The target is a bacterial histidine kinase.

Target sequence: MSSDIPFPAPKTGKVTFTVQKNVADLRTLFHQLNNQLGIILANAELLESRSDRNDVTVRARHIVSSTVEAIALTDSIRDCTGCSGK

Starting nanobody, numbered sequentially along the chain: QVQLQESGGGLVQAGGSLRLSCAASGSISSIFKNGWYRQAPGKQRELLASIITEDNTVYADSVKDRFTISRDNAKNTVYLQINSLKPEDTAVYYCNSYILNPDRTVDEYWGQGTQVTVSS

Modelled complex:
């Protein structure tokens, strides 16, 4: 019985014949996720610092806060999967 | 903790260029994102550029043709190349970093700023 299935994303056709290969795939996915969260954060900060509209600024501030929380959560998930080291 | 120190500011003629540096020191675990901001007297601090990875950058539309952010990870230093400077670029320039700590918290650090003054 393999317990390796949780470490590639769902629905690969691959049996888990290398644990190291699965770890590299997850590291790539975490890197990609962090890049997207960083882009979201940067654009929300642009909205916050450049809008004259209070309703836009308030929404941007909430996006900043939620994105920071998502970054922290993503890293906790990465640590649980054993992909620590960055 | 982490300290950020900007350098490279100064007085420059309109049309000139400067390269700003932001050196990070201290207990640096993982830098998630770096940014450069500026603040002119009586104005709000505004984001100019961010770097998430060496390949991914975000710029304010007003500066994207003139400013370039880059990073040297070996030196924990972020750069802002500022070209074709105009008097309206006169401001204090600040760097910041979002750092992911070992306890899985994210902290934001700011430098003290470096003055850029553009004369006509």
């Amino acid at each position: 019985m393999s317990s390796d299935i949780p470490f590639p994303a769902p629905k690969t056709g691959k049996v888990t014949f290398t644990v190291q290969k699965n770890v590299a795939d997850l590291r790539t996915l975490f890197h990609q996720l962090n890049n997207q969260l960083g882009i979201i954060l940067a654009n929300a900060e642009l909205l916050e610092s450049r809008s004259d509209r209070n309703d836009v600024t308030v929404r941007a501030r909430h996006i900043v806060s939620s994105t920071v929380e998502a970054i922290a959560l993503t890293d906790s998930i990465r640590d649980c999967t054993g992909c620590s080291g960055k | 903790q982490v300290q950020l120190q900007e350098s490279g500011g100064g007085l420059v003629q309109a049309g000139g260029s400067l390269r700003l540096s932001c050196a990070a020191s201290g207990s640096i675990s993982s830098i998630f994102k770096n940014g450069w901001y500026r603040q002119a007297p009586g104005k709000q601090r505004e984001l100019l550029a961010s770097i998430i990875t060496e390949d991914n950058t975000v710029y304010a539309d007003s500066v994207k043709d003139r400013f370039t952010i880059s990073r040297d990870n070996a030196k924990n230093t972020v750069y802002l190349q500022i070209n074709s400077l105009k008097p309206e670029d006169t401001a204090v320039y600040y760097c910041n970093s979002y750092i992911l700590n070992p306890d899985r918290t994210v902290d934001e650090y700011w430098g003290q700023g470096t003055q850029v003054t553009v004369s006509s």

All structures and outcomes here come from computation, and none has been measured experimentally.

The first step combines S50G, N56L and Y59N in the binder's CDR2 with Y98S in CDR3. The CDR2 residues only graze the target, whereas Tyr98 lies against target Leu41, Glu45 and Val68 and hydrogen-bonds to Glu45. The variant ranks far worse than the start, with no reliable binding pose. Losing the tyrosine's ring and hydrogen bond is a plausible cause, though the other edits may contribute.

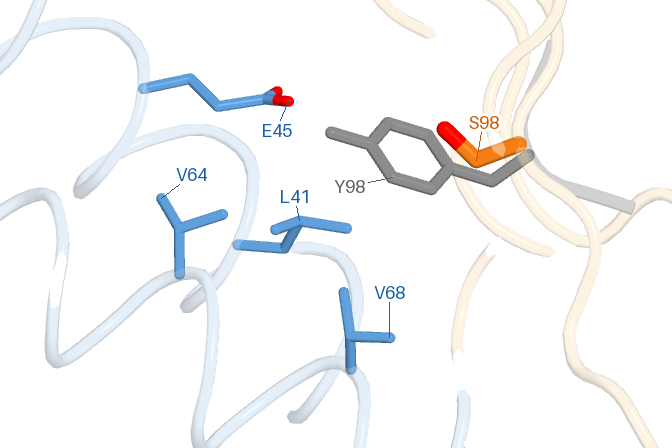
Y98S near target Leu41, Glu45, Val64 and Val68, with the old side chain gray, the new one orange and target residues blue. These views use one predicted model apiece and draw its polar contacts as dashes; the discussion ignores those that don't recur across predictions.

Step 2 pairs F32L with S50G. In CDR1, Phe32 rests on target Asn34, Leu37, Gly38 and Ile71, while Ser50 brushes target Ala42 and Glu45. The pair is expected to reduce affinity greatly, and the pose becomes uncertain. Leucine may cover the exposed helix surface at Gly38 less well than a flat ring, but S50G is also common to both steps.

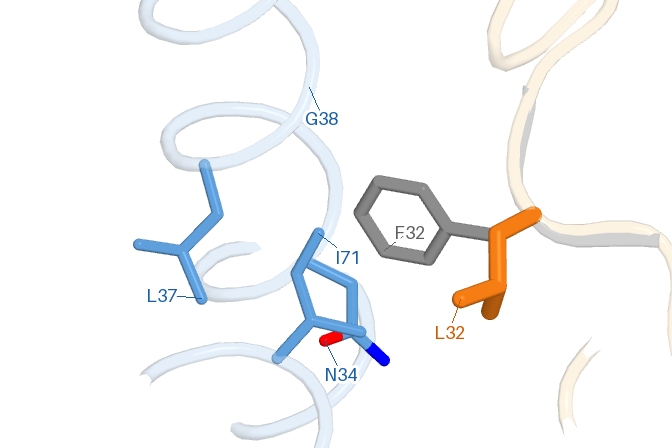
F32L with target Asn34, Leu37, Gly38 and Ile71.

Step 3 enlarges the same two binder residues through F32Y and S50L. It ranks far worse, again without a dependable pose. The added hydroxyl may be hard to bury near target Ile71, or leucine may crowd the helix at target Ala42.

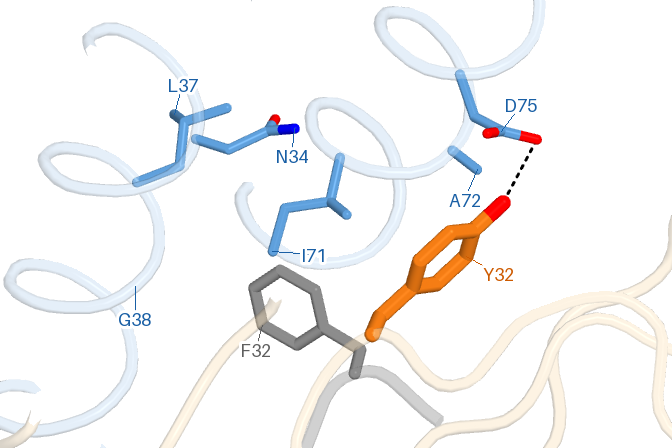
F32Y with target Asn34, Leu37, Gly38 and Ile71.

Step 4 makes Y98H and L100E in CDR3, where Tyr98 bonds to target Glu45 and Leu100 leans on target Asp75. A large reduction in affinity is expected, and no convincing complex emerges. Glutamate would bring negative charge next to Asp75, and histidine offers less nonpolar surface than tyrosine.

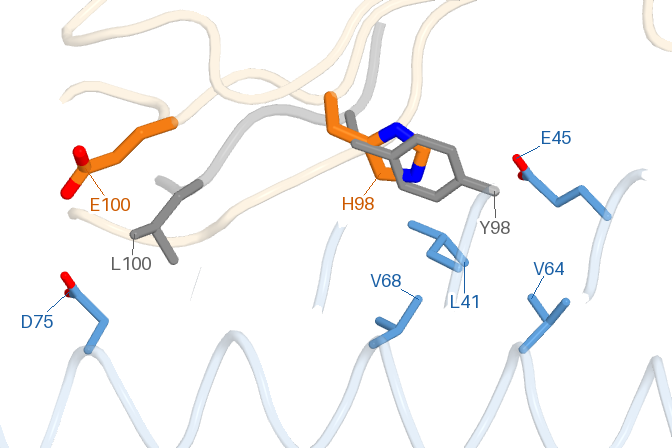
Y98H and L100E with target Leu41, Glu45, Val68 and Asp75.

Step 5 tries F32E, S50R, T53S and N56T. Besides Phe32 and Ser50, these replace CDR2 residues at the edge of the interface, Thr53 near target His31 and Asn35, and Asn56 near target Asn35 and Ile39. The design ranks far worse and cannot be placed reliably. A charge on Phe32's largely nonpolar patch and a long arginine in place of a small serine are both likely liabilities.

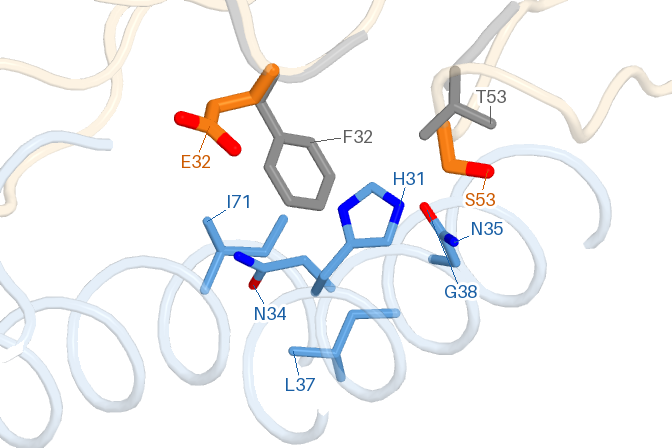
F32E and T53S with target His31, Asn35, Gly38 and Ile71.

Step 6 makes I52V and V106L. CDR2's Ile52 contacts target Gly38 and Ile39, and CDR3's Val106 contacts target Val68, Ile71 and Ala72. The pair ranks better and becomes the best design so far. Val52 keeps Gly38, Leu106 keeps Val68 and Ile71, and binder Tyr98 loses touch with Val68. These reduced contacts do not explain the gain, although both edits preserve nonpolar chemistry.

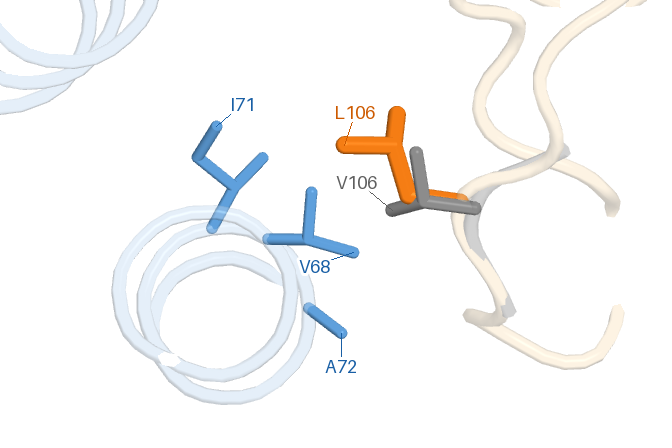
V106L with target Val68, Ile71 and Ala72.

On that background, step 7 introduces F32G and V58T. Phe32 covers target Asn34, Gly38 and Ile71, and Val58 in CDR2 sits on target Ala42 and Leu46. Affinity is expected to fall sharply, with the pose left undefined. Glycine removes the ring altogether and threonine adds a hydroxyl to a nonpolar contact, so either could be responsible.

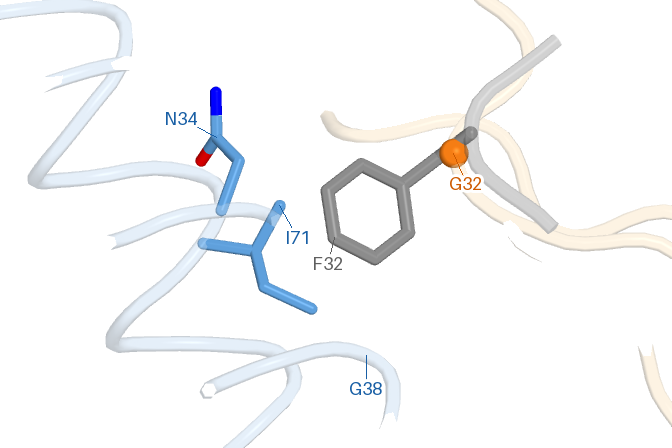
F32G with target Asn34, Gly38 and Ile71.

Step 8 combines T53G and E108R. Thr53 only skims target Asn35, while Glu108 in CDR3 lies near the like-charged target Glu45. The edits are expected to enhance affinity, and both are carried forward into the best design so far. Gly53 makes no lasting contact, but Arg108 forms a salt bridge with Glu45. Turning repulsion into attraction is the likeliest explanation, though the glycine's share is unknown.

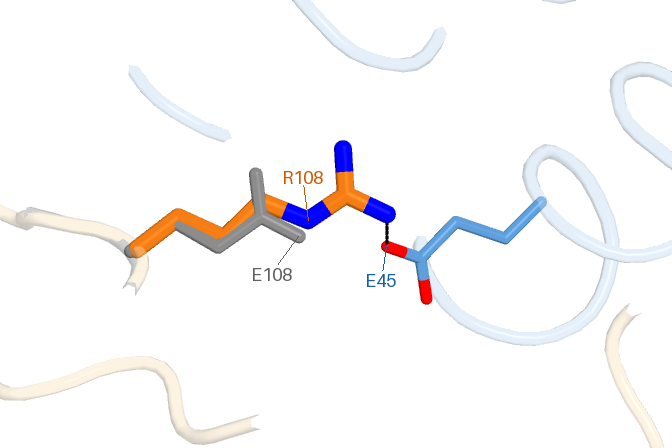
E108R with target Glu45.

Step 9 makes Y59A and R104F. Tyr59 grazes target Leu46, and CDR3's Arg104 lies along target Asp75, Ser76 and Asp79, forming salt bridges with the aspartates. The ranking is about the same, and the edits are not kept. Ala59 still grazes Leu46, and Phe104 covers the same residues as the arginine. Those salt bridges therefore seem dispensable, at least when a ring takes over the packing.

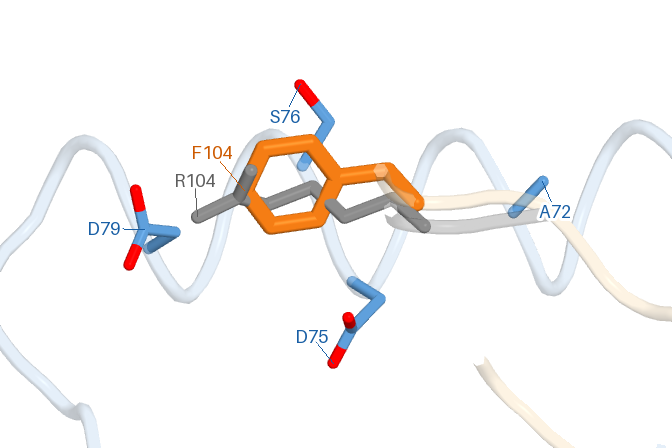
R104F with target Asp75, Ser76 and Asp79.

Step 10 brings K33S, N56D, L100F and D103G. CDR1's Lys33 lies over target Leu41 and Ala42 and pairs with Glu45. Asn56 skims target Asn35, Leu100 meets target Asp75, and Asp103 in CDR3 has no steady partner. Little change in affinity is expected, so the best design so far stands. Ser33 gives up the salt bridge, and binder Arg104 loses some packing. Meanwhile, Phe100 reaches target Ile71 and binder Glu54 hydrogen-bonds to target His31, so gains and losses may cancel.

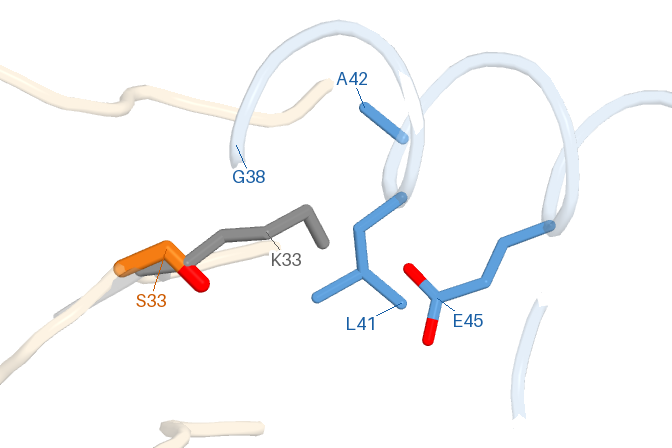
K33S with target Gly38, Leu41, Ala42 and Glu45.

Step 11 applies F32Q, K33M, S50I and Y98H, altering the ring over target Gly38 and three binder residues around target Ala42 and Glu45. It ranks far worse, and the binder shifts. Gln32 moves to target Val68, Met33 keeps only target Leu41, Ile50 presses on Ala42, and His98 still bonds to Glu45. In the framework, Glu46 loses its salt bridge to target Arg50 and Leu47 its backbone hydrogen bond to target Ser49. New contacts, including a salt bridge from binder Arg108 to target Glu48, apparently do not compensate.

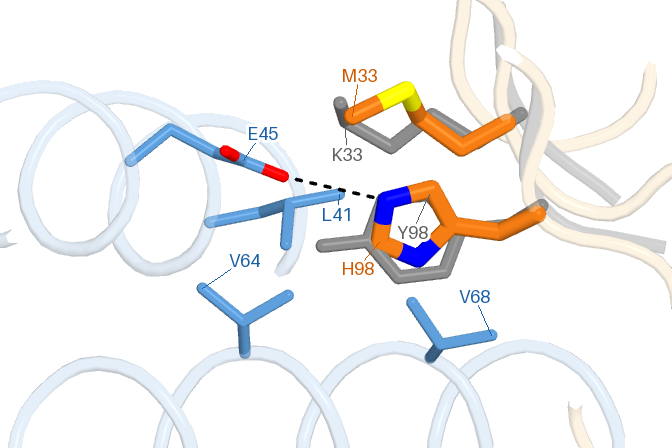
Y98H and K33M with target Leu41, Glu45, Val64 and Val68.

Step 12 consists of F32Q, N56L, Y59F and L106N. Asn56 and Tyr59 are peripheral, while Phe32 and Leu106 both touch target Ile71. The expected affinity is greatly reduced, and no trustworthy pose is found. Polar amides on both sides of Ile71 probably undermine that nonpolar contact.

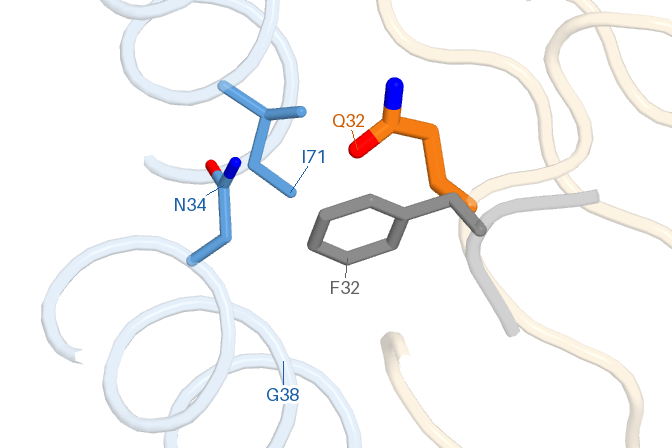
F32Q with target Asn34, Gly38 and Ile71.

Step 13 makes S29F in CDR1 and D107N in CDR3, where neither original residue has a steady target contact. The variant ranks about level and is set aside. Phe29 just reaches target Arg78 and Lys86, Asn107 remains unengaged, and binder Arg104 loses its packing on target Asp75 and Ser76. Such glancing new contacts probably add little.

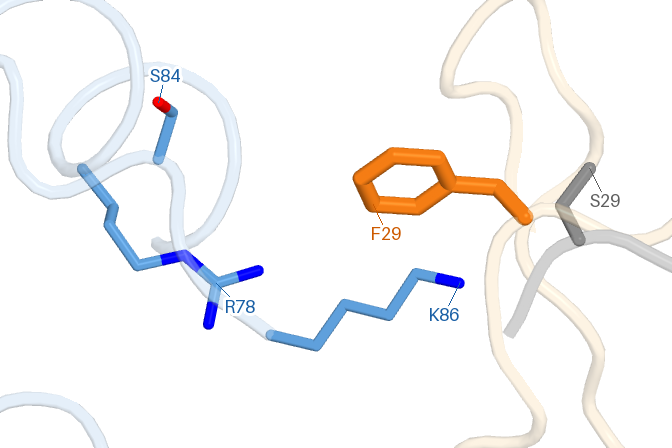
S29F with target Arg78, Ser84 and Lys86.

Step 14 joins V58Y to R104F, replacing the valine on target Ala42 and the arginine on target Asp75 and Asp79. It ranks far worse, with no settled pose. Since R104F was tolerated in step 9, suspicion falls on Tyr58, whose ring may be too large to fit against the helix.

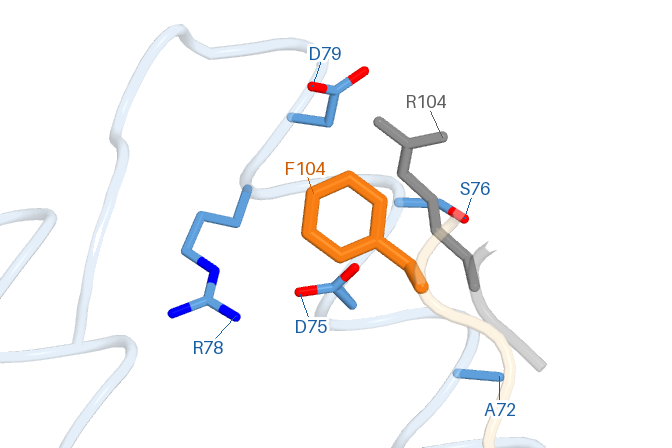
R104F with target Asp75, Ser76 and Asp79.

Step 15 makes S50L and L106F, enlarging the serine beside target Ala42 and the leucine on target Val68 and Ile71. This is expected to reduce affinity substantially. Leu50 contacts Ala42, Phe106 keeps only Val68, and the pose moves, separating binder Lys33 from Ala42 and binder Glu46 from target Arg50. Extra bulk at either position may push the binder out of register.

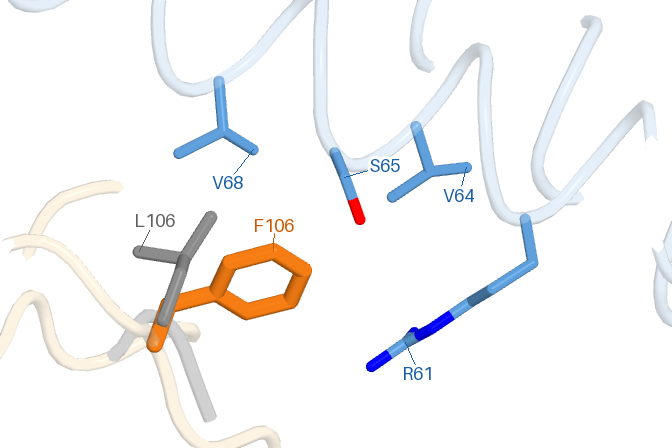
L106F with target Arg61, Val64, Ser65 and Val68.

Step 16 combines F32R, Y98F, L100P and R104G. The original residues engage target Gly38 and Ile71, Leu41 and Glu45, Asp75, and Asp75 and Asp79, respectively. The result ranks far worse and lacks a credible pose. It removes Phe32's ring, Tyr98's hydroxyl and Arg104's side chain while constraining CDR3 with proline, so no single cause can be singled out.

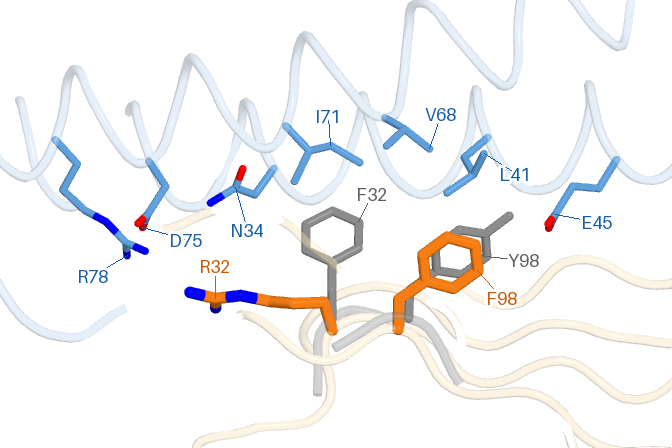
Y98F and F32R with target Asn34, Leu41, Glu45 and Ile71.

Step 17 makes K33S, N101D, P102S and R108Q. Lys33 and Arg108 both form salt bridges with target Glu45, while CDR3's Asn101 and Pro102 have no lasting contacts. The design ranks worse. Ser33 and Gln108 only brush the target, the loop edits gain no partner, and binder Arg104 loses packing on target Asp75. K33S was tolerated in step 10 with Arg108 present, which suggests that Glu45 needs at least one positive neighbor.

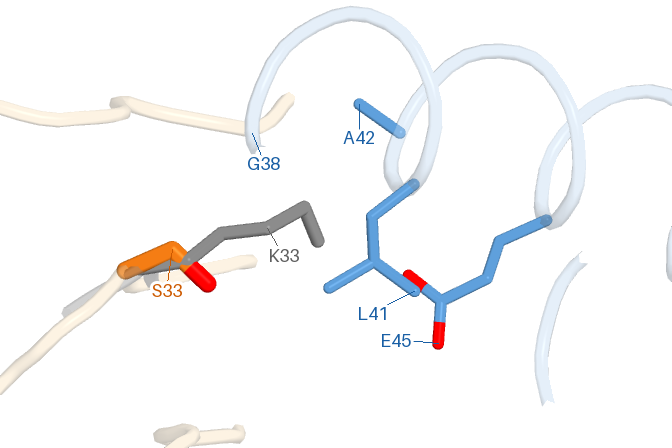
K33S with target Gly38, Leu41, Ala42 and Glu45.

Step 18 combines S29F, L100F, D103G and D107N. Of the original residues, only Leu100 has a steady contact, with target Asp75. The combination is expected to enhance affinity and is kept. Phe100 spans target Ile71 and Asp75, Phe29 grazes target Lys86, and binder Asn56 settles on target Asn35, while binder Arg104 and Leu106 lose some packing. The larger ring and the removal of negative charge near an acidic surface may both help. Each edit appeared earlier in a neutral step, so the credit belongs to the set.

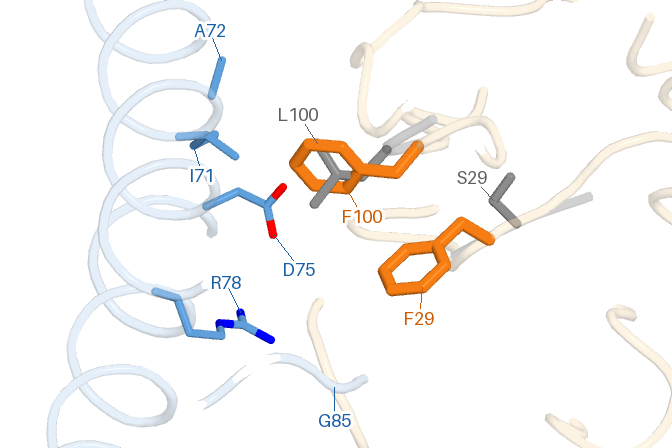
L100F and S29F with target Ile71, Ala72, Asp75 and Arg78.

This is the best design overall, carrying S29F, I52V, T53G, L100F, D103G, V106L, D107N and E108R. It ranks far better than the start, and its interface is predicted with confidence.

Final sequence: QVQLQESGGGLVQAGGSLRLSCAASGSIFSIFKNGWYRQAPGKQRELLASIVGEDNTVYADSVKDRFTISRDNAKNTVYLQINSLKPEDTAVYYCNSYIFNPGRTLNRYWGQGTQVTVSS

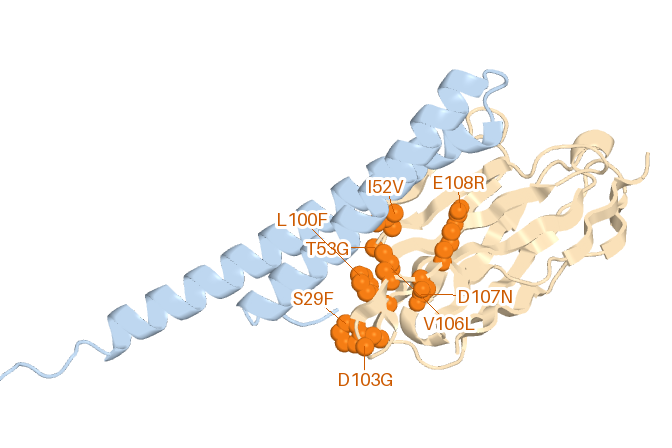
The final complex, with the target pale blue, the binder pale orange and side chains that differ from the start as orange spheres.

Against this target, the predictions favor nonpolar cover over its helices: binder Phe32 on target Gly38 and Ile71, Phe100 and Leu106 on Ile71, and compact valines at binder positions 52 and 58 on target Gly38 and Ala42. They favor positive charge and hydrogen bonding around target Glu45, supplied by binder Lys33, Arg108 and Tyr98, whose ring also covers target Leu41 and Val68. The framework completes the interface, with binder Glu46, Leu47 and Ser62 engaging target Ser49 and Arg50. Binder position 104 accepts arginine or phenylalanine against target Asp75 and Asp79.

The predictions argue against acidic side chains facing target Glu45 or Asp75, losing both positive partners of Glu45, bulk at binder positions 50 and 58, and polar or aromatic replacements for Leu106. Every variant that altered binder Phe32, Ser50, Val58 or Tyr98 ranks far worse. None of those edits was tried alone, but the evidence favors leaving these residues as they are.